# Fitting an antibody to a sulfhydryl oxidase

How do you grip a surface that mixes charge, grease and exposed backbone? That is the problem at this site on a sulfhydryl oxidase from Dinophyceae, where arginines, acids and hydrophobic side chains share a patch of helices and loops. Our binder is an antibody Fv. Every structure and binding outcome here is computed, and none is measured.

The target: MASLAETNETKDICGAQWLLLWSTAAYAPENPSKDDKVALDIFFNKFQDLCRHGPYAQGYSNALRDHGPAPTSSRRELMLWLCMAENRCRTTAGLATIRCRYSDLMSRWRYADGYL

The starting antibody: VH: QVQLQQSDAELVKPGASVKISCKASGYTFDDDFMHWAKQKPEQGLEWIGYIYPEEGETKYNEKFKGKATLTADKSSSTAYMQLNSLTSEDSAVYFCKRLDPSHWGQGTTLTVSS VL: DIQMTQSPASLSVSVGETVTITCRASENIRDRLAWYQQKQGKSPQLLVYAGSKLADGVPSRFSGSGSGTQYSLKINSLQSEDFGSYYCQHNMGFILTFGGGTRLEIK

Backbone model:
Amino acid sequence: MASLAETNETKDICGAQWLLLWSTAAYAPENPSKDDKVALDIFFNKFQDLCRHGPYAQGYSNALRDHGPAPTSSRRELMLWLCMAENRCRTTAGLATIRCRYSDLMSRWRYADGYL
Amino acid sequence: QVQLQQSDAELVKPGASVKISCKASGYTFDDDFMHWAKQKPEQGLEWIGYIYPEEGETKYNEKFKGKATLTADKSSSTAYMQLNSLTSEDSAVYFCKRLDPSHWGQGTTLTVSS
Amino acid sequence: DIQMTQSPASLSVSVGETVTITCRASENIRDRLAWYQQKQGKSPQLLVYAGSKLADGVPSRFSGSGSGTQYSLKINSLQSEDFGSYYCQHNMGFILTFGGGTRLEIK
């Protein structure tokens, strides 16, 4: 089942923003510094203010309600949280959920070391 | 509808162990964290820890390390908490809850008495 | 580790009065705070999440406010069904921390 970011729908601003969410999480440091934690916290936990329309906006808001704010203590926690948030969006849109395993998510969203 | 059904009240002797269950229904068990909390009579709630069933990962409040062990059975959608070396200080109501703040189990009363 | 200090520990008030319960965090928690009501013998029930957002089905006489390190739950025109215990909860990612609780009693 394709991720929300993989819809290739440029007309859907929220769908395009999901690519940014996933790539930002996957390339976050494994153990973020204090400054990284602040930046990641603002980015992920204020994101719903930028994506207010469509079925995906409600799902993100539901994730903040249901799972709390995105954690910033590790990349693993952040990626697992984002997967649960995508599943809230997918459920709201009537789509099947995806499996939230860290190794699978990293393989999907992060290129091998040295690519970038 | 989401339900978290906990096992029945337990009366046990000091030094024993007990295993409390929390059976989940109405959602995909593997997709959410399962938390446990303790509440002594006339006292507040204490977070014990969580398990993430998809990966089997656990995390514990330092106060409960060595006291509590959290496990999950994905095939039966059931989370478990084992409490070891029971003393009267372990007498309390124990709740399971999802990370979702709206879904709590009904509580399991544990009485440790000689 | 973030510590939550809830006050007061208990209140005796009459129906119709307005009550304010406060929860203070040891550091900025950026609105990552929920309020629960617990009736005796029952599980906690969500009132407010994200510091100020009212949960579905909760009467509008309940409100949450605050930011940074200090948050409040306000109950206007207290009703007889509002007596019980109240807890704040901080949730930083997957770790939970509860306040000490407030017991609200009929005067």

Antibody residues carry HC or LC, for heavy or light chain, and are numbered sequentially along each. All other residues are the target's. We compare each mutant with the working design, our best so far.

## HC Phe33 to Asp, HC Tyr52 to Phe, LC Arg30 to Thr

The model says these three mutations greatly weaken the interface. Beforehand, HC Phe33 in CDR-H1 rests on Met84, HC Tyr52 in CDR-H2 touches Leu80 and hydrogen-bonds to the Cys100 backbone, and LC Arg30 in CDR-L1 pairs with Asp41. Afterwards, no reliable arrangement emerges. An acid facing methionine is plausibly costly, but we cannot single out a culprit.

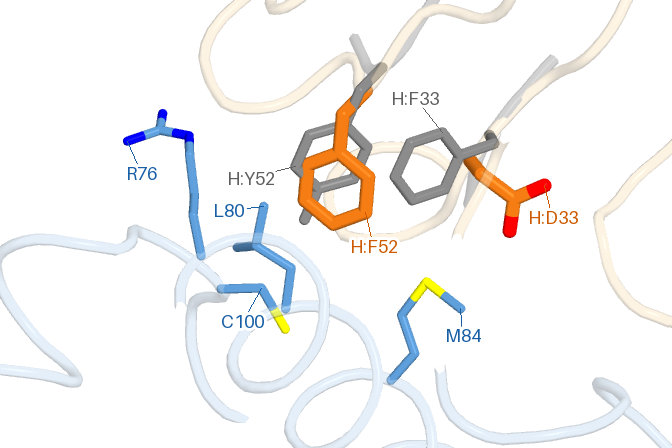
HC Tyr52 to Phe and HC Phe33 to Asp, with old side chains gray, new ones orange, and target Arg76, Leu80, Met84 and Cys100 blue. Each close-up shows one of several predicted models, with close polar atoms joined by dashes; only those that persist from model to model count as bonds in the text.

## HC Asp31 to Asn

Predicted affinity after this mutation improves. In CDR-H1, the aspartate only grazes Met84 and Thr97. Asparagine hydrogen-bonds to the backbone of Ile98 and Cys100 and packs against Cys100, although LC Phe94 loses touch with Met84. An amide can donate hydrogen bonds where a carboxylate cannot, which probably suits this loop. This becomes the working design.

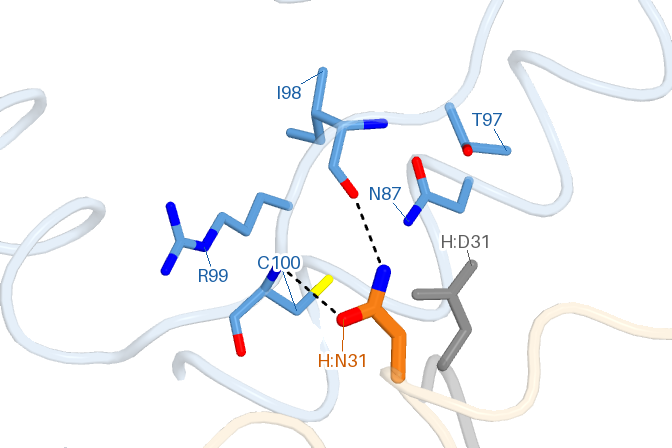
HC Asp31 to Asn beside target Thr97, Ile98, Arg99 and Cys100.

## HC Tyr52 to Asp

Swap in aspartate here and we get a much weaker predicted binder. It forms a salt bridge with Arg76, but gives up the Leu80 packing and the Cys100 hydrogen bond. HC Asn31 and HC Glu54 also lose backbone bonds to the target. A new charge pair apparently cannot replace the ring, so we keep tyrosine.

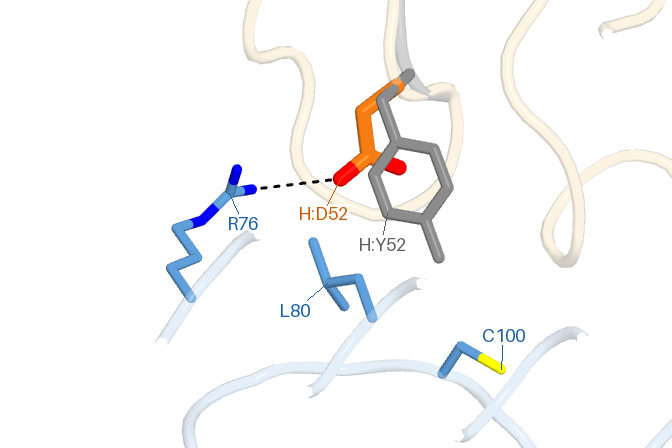
HC Tyr52 to Asp with target Arg76, Leu80 and Cys100.

## HC Leu99 to Phe, LC Arg32 to Tyr, LC Asn91 to Arg

Applied together, these mutations are predicted to benefit binding. In CDR-H3, leucine reaches only His67, while phenylalanine adds Trp81 and Met84. In CDR-L1, tyrosine surrenders the Asp41 salt bridge but keeps the contacts with Pro69 and Ala70. In CDR-L3, arginine replaces an unengaged asparagine and hydrogen-bonds to the backbone of His67 and Pro69.

Broader packing and new backbone bonds may outweigh the losses, which include the hold of HC Asp100 on Asp66. We cannot divide the credit here, and all three go forward.

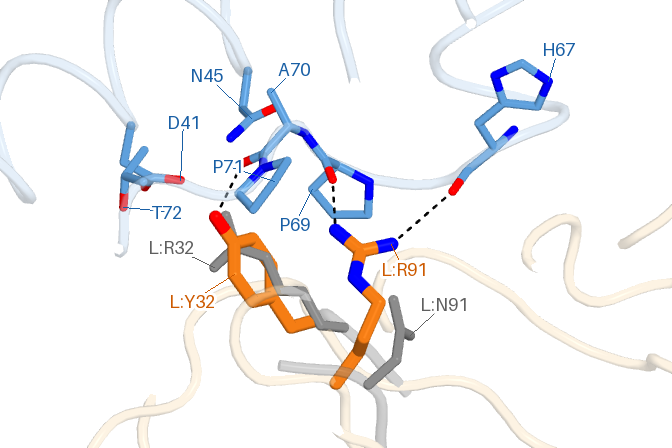
LC Arg32 to Tyr and LC Asn91 to Arg with target Asp41, His67, Pro69 and Ala70.

## HC Asp32 to Val, LC Arg30 to Tyr, LC Phe94 to Tyr

The model says this trio weakens the interface. In CDR-H1, valine packs on Met84, which aspartate merely brushes. LC Tyr30 trades the Asp41 salt bridge for contact with Val38. In CDR-L3, LC Tyr94 gains backbone hydrogen bonds but stops packing against Trp81 and Met84. HC Asn31 loses both its backbone bonds too. Any of these losses could matter, and we set the mutant aside.

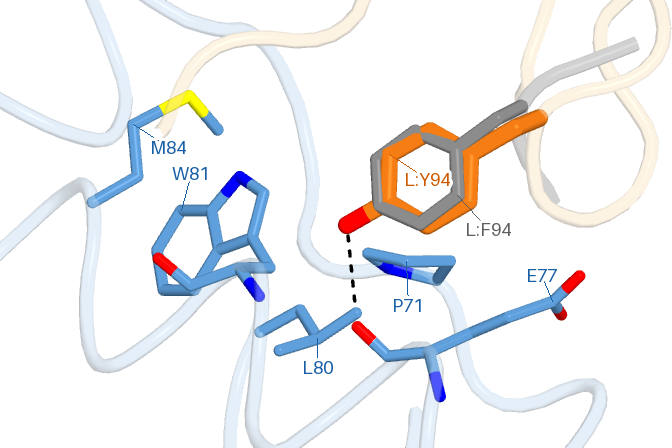
LC Phe94 to Tyr with target Pro71, Glu77, Trp81 and Met84.

## HC Phe99 to His, LC Arg91 to Tyr, LC Phe94 to Tyr

Predicted affinity after these mutations is about unchanged. HC His99 and LC Tyr94 both let go of Trp81 and Met84, and LC Tyr91 replaces backbone bonds with packing on His67 and Gly68. New bonds, from LC Tyr94 to His67 and HC Asp32 to Arg88, may compensate, though the contacts don't fully explain the tie. The working design stands.

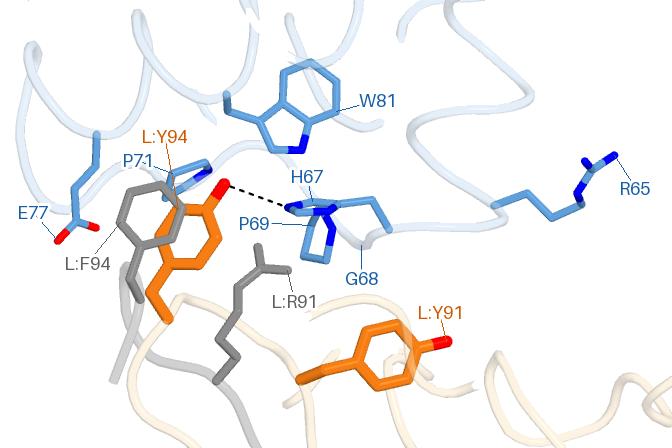
LC Phe94 to Tyr and LC Arg91 to Tyr with target His67, Gly68, Pro71 and Trp81.

## HC Glu57 to Val

Swap in valine and the antibody ends up a weaker predicted binder. This CDR-H2 glutamate forms a salt bridge with Arg76, which valine hardly reaches. The cost may come from the lost bridge, from a branched hydrophobic group sitting near a charge, or both. Glutamate stays.

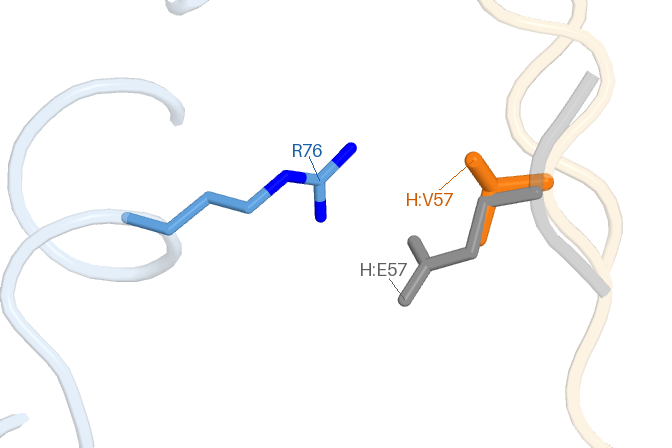
HC Glu57 to Val opposite target Arg76.

## HC Asp32 to Asn

Applied to the working design, this mutation is predicted to be roughly neutral. Acid and amide alike just skim Met84, and neighbouring HC Phe33 picks up Leu80. The charge seems to matter little at so marginal a contact, and we leave the aspartate.

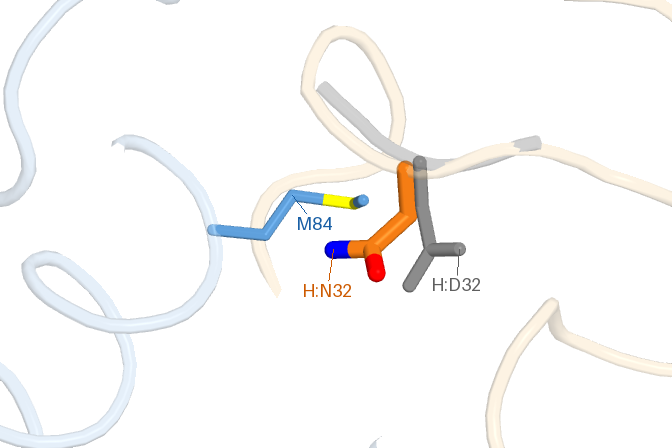
HC Asp32 to Asn near target Met84.

## LC Arg91 to Asn

The model says restoring this asparagine weakens the interface. The backbone bonds to His67 and Pro69 vanish, and HC Phe99 slips off Trp81 and Met84. Here we have one of the earlier three mutations in isolation, and the arginine does contribute. Its length probably lets it reach the loop and steady the neighbouring packing, so we retain it.

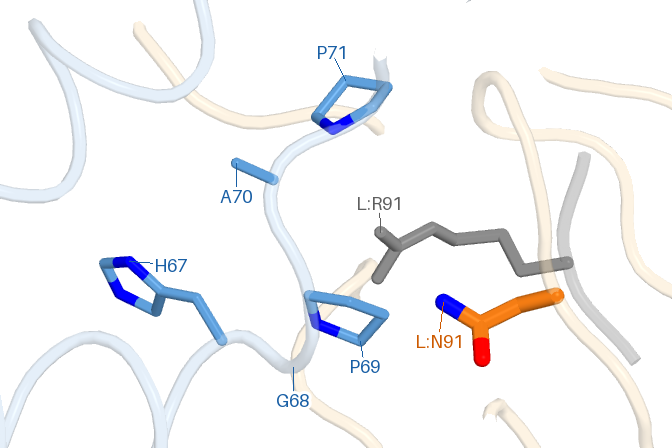
LC Arg91 to Asn beside target His67, Gly68 and Pro69.

## HC Pro101 to Val

Predicted affinity after this CDR-H3 mutation rises. Proline makes only glancing contact with Asp66, whereas valine packs against it and forms a backbone-to-backbone hydrogen bond. Proline has no backbone NH, so freeing that donor is a likely explanation. LC Tyr32 also gains Asp41 and Asn45, and HC Thr28 packs on Thr97. We have a new working design.

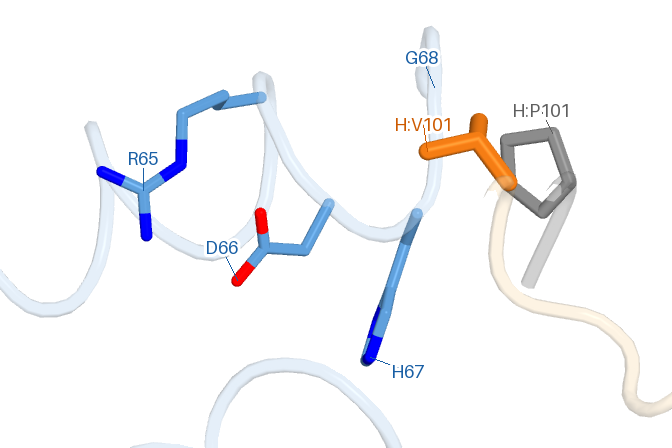
HC Pro101 to Val with target Arg65, Asp66 and His67.

## HC Tyr52 to Phe

Swap in phenylalanine alone and predicted binding stays much the same. The hydrogen bond to Cys100 goes, but the ring keeps Leu80 and packs on Cys100. Set beside the aspartate result, this suggests the ring matters more than the hydroxyl. Tyrosine remains.

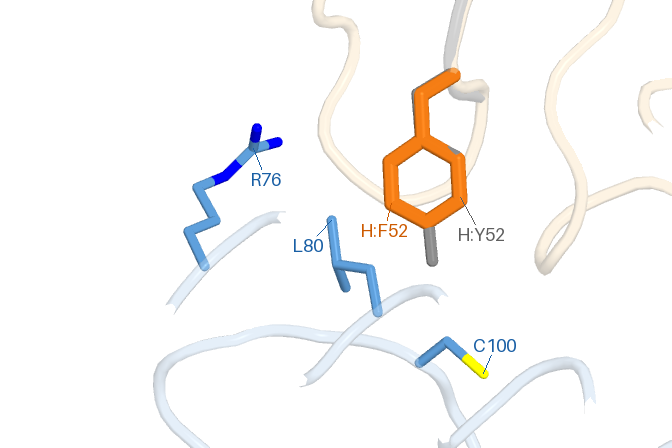
HC Tyr52 to Phe with target Arg76, Leu80 and Cys100.

## LC Gly93 to Asn

Applied in CDR-L3, this mutation is predicted to make little difference. Glycine scarcely meets the target, while asparagine packs on Pro71 and Ser73 and bonds to the backbone of Thr72 and Ser73. However, LC Arg91 loses its bond to Pro69, and HC Thr28 its packing on Thr97. The changes may cancel, and glycine stays.

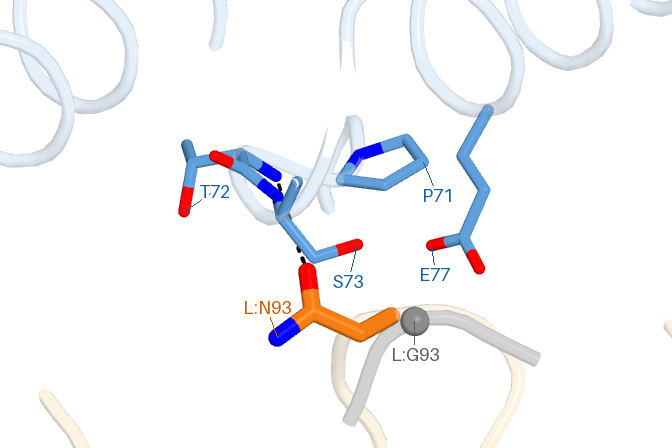
LC Gly93 to Asn beside target Pro71, Thr72 and Ser73.

## HC Phe33 to Leu

The model says leucine leaves the interface about as strong. Phenylalanine covers Leu80 and Met84, and leucine only brushes Met84, while HC Tyr52 gains packing on Cys100. A smaller hydrophobic group seems tolerable, but offers no reason to switch.

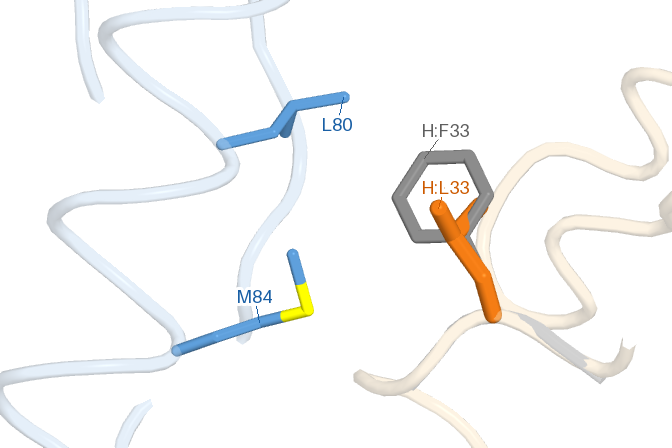
HC Phe33 to Leu facing target Leu80 and Met84.

## HC Thr28 to Ser, HC Asp100 to Tyr, LC Arg91 to Val

Predicted affinity after this combination falls. In CDR-H1, serine still touches Thr97 but drops the hydrogen bond. In CDR-H3, tyrosine lies along His67, Gly68 and Pro69, replacing a barely engaged aspartate. Valine packs on Pro69 without arginine's backbone bonds, and HC Val101 loses its bond to Asp66. Added packing apparently fails to repay those losses, though no one mutation can take the blame. We keep the working design.

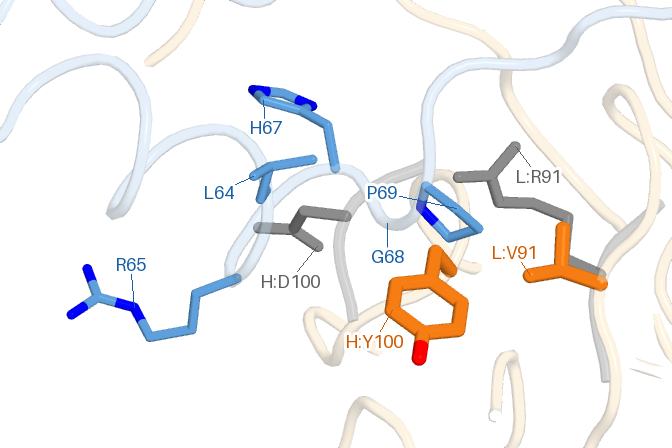
HC Asp100 to Tyr and LC Arg91 to Val, the old binder overlaid on the new pose, with target His67, Gly68 and Pro69.

## HC Phe33 to Leu, HC Tyr52 to Phe, HC Glu57 to Ser

Swap in all three and predicted binding roughly matches the working design. Leucine holds Met84, phenylalanine spreads across Leu80, Met84 and Cys100, and serine abandons Arg76. So that salt bridge is dispensable in this setting, perhaps because packing compensates or serine fits better than valine. We carry none forward.

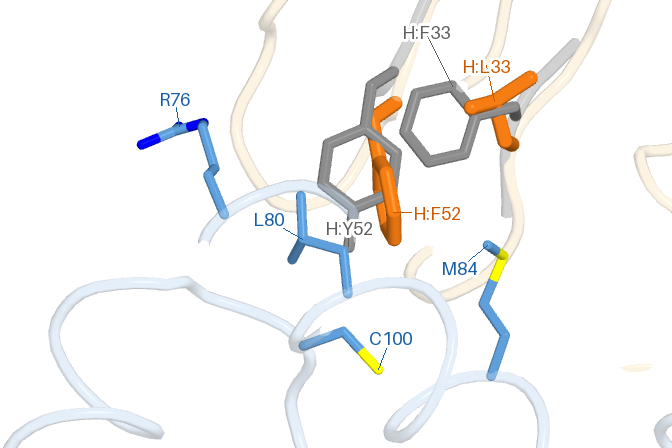
HC Tyr52 to Phe and HC Phe33 to Leu with target Arg76, Leu80, Met84 and Cys100.

## What this target wants

Our best design carries HC Asp31 to Asn, HC Leu99 to Phe, HC Pro101 to Val, LC Arg32 to Tyr and LC Asn91 to Arg. It has a confidently modelled interface and is predicted to bind far better than the start.

Its sequence: VH: QVQLQQSDAELVKPGASVKISCKASGYTFDNDFMHWAKQKPEQGLEWIGYIYPEEGETKYNEKFKGKATLTADKSSSTAYMQLNSLTSEDSAVYFCKRFDVSHWGQGTTLTVSS VL: DIQMTQSPASLSVSVGETVTITCRASENIRDYLAWYQQKQGKSPQLLVYAGSKLADGVPSRFSGSGSGTQYSLKINSLQSEDFGSYYCQHRMGFILTFGGGTRLEIK

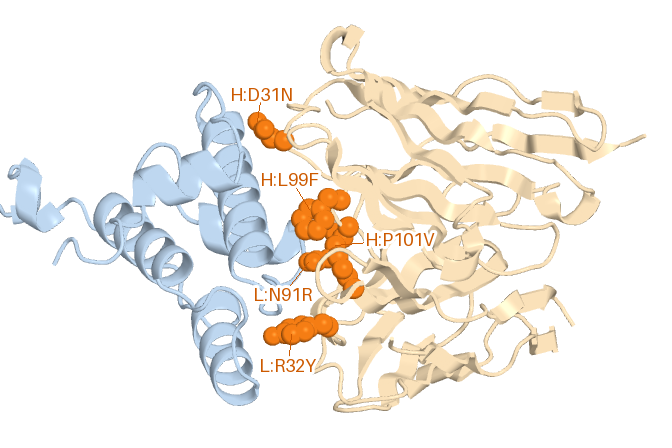
The final complex, target pale blue and antibody pale orange, with side chains that differ from the start as orange spheres.

The predictions favor hydrogen bonds to the target's backbone: an amide at HC 31 for Ile98 and Cys100, arginine at LC 91 for His67 and Pro69, and valine at HC 101 for Asp66.

They also favor hydrophobic cover over Leu80, Trp81 and Met84, with a ring at HC 52 and phenylalanine or leucine at HC 33. Phenylalanines at HC 99 and LC 94 complete that cover, though neither is tested alone. Around it, HC Glu54, HC Glu55 and HC Glu57 meet the target's arginines, while LC Arg30 and LC Tyr32 meet Asp41.

They argue against aspartate at HC 52, valine at HC 57, asparagine at LC 91 and, less certainly, an acid at HC 33. Above all, they discourage buying a new contact at the price of established backbone bonds.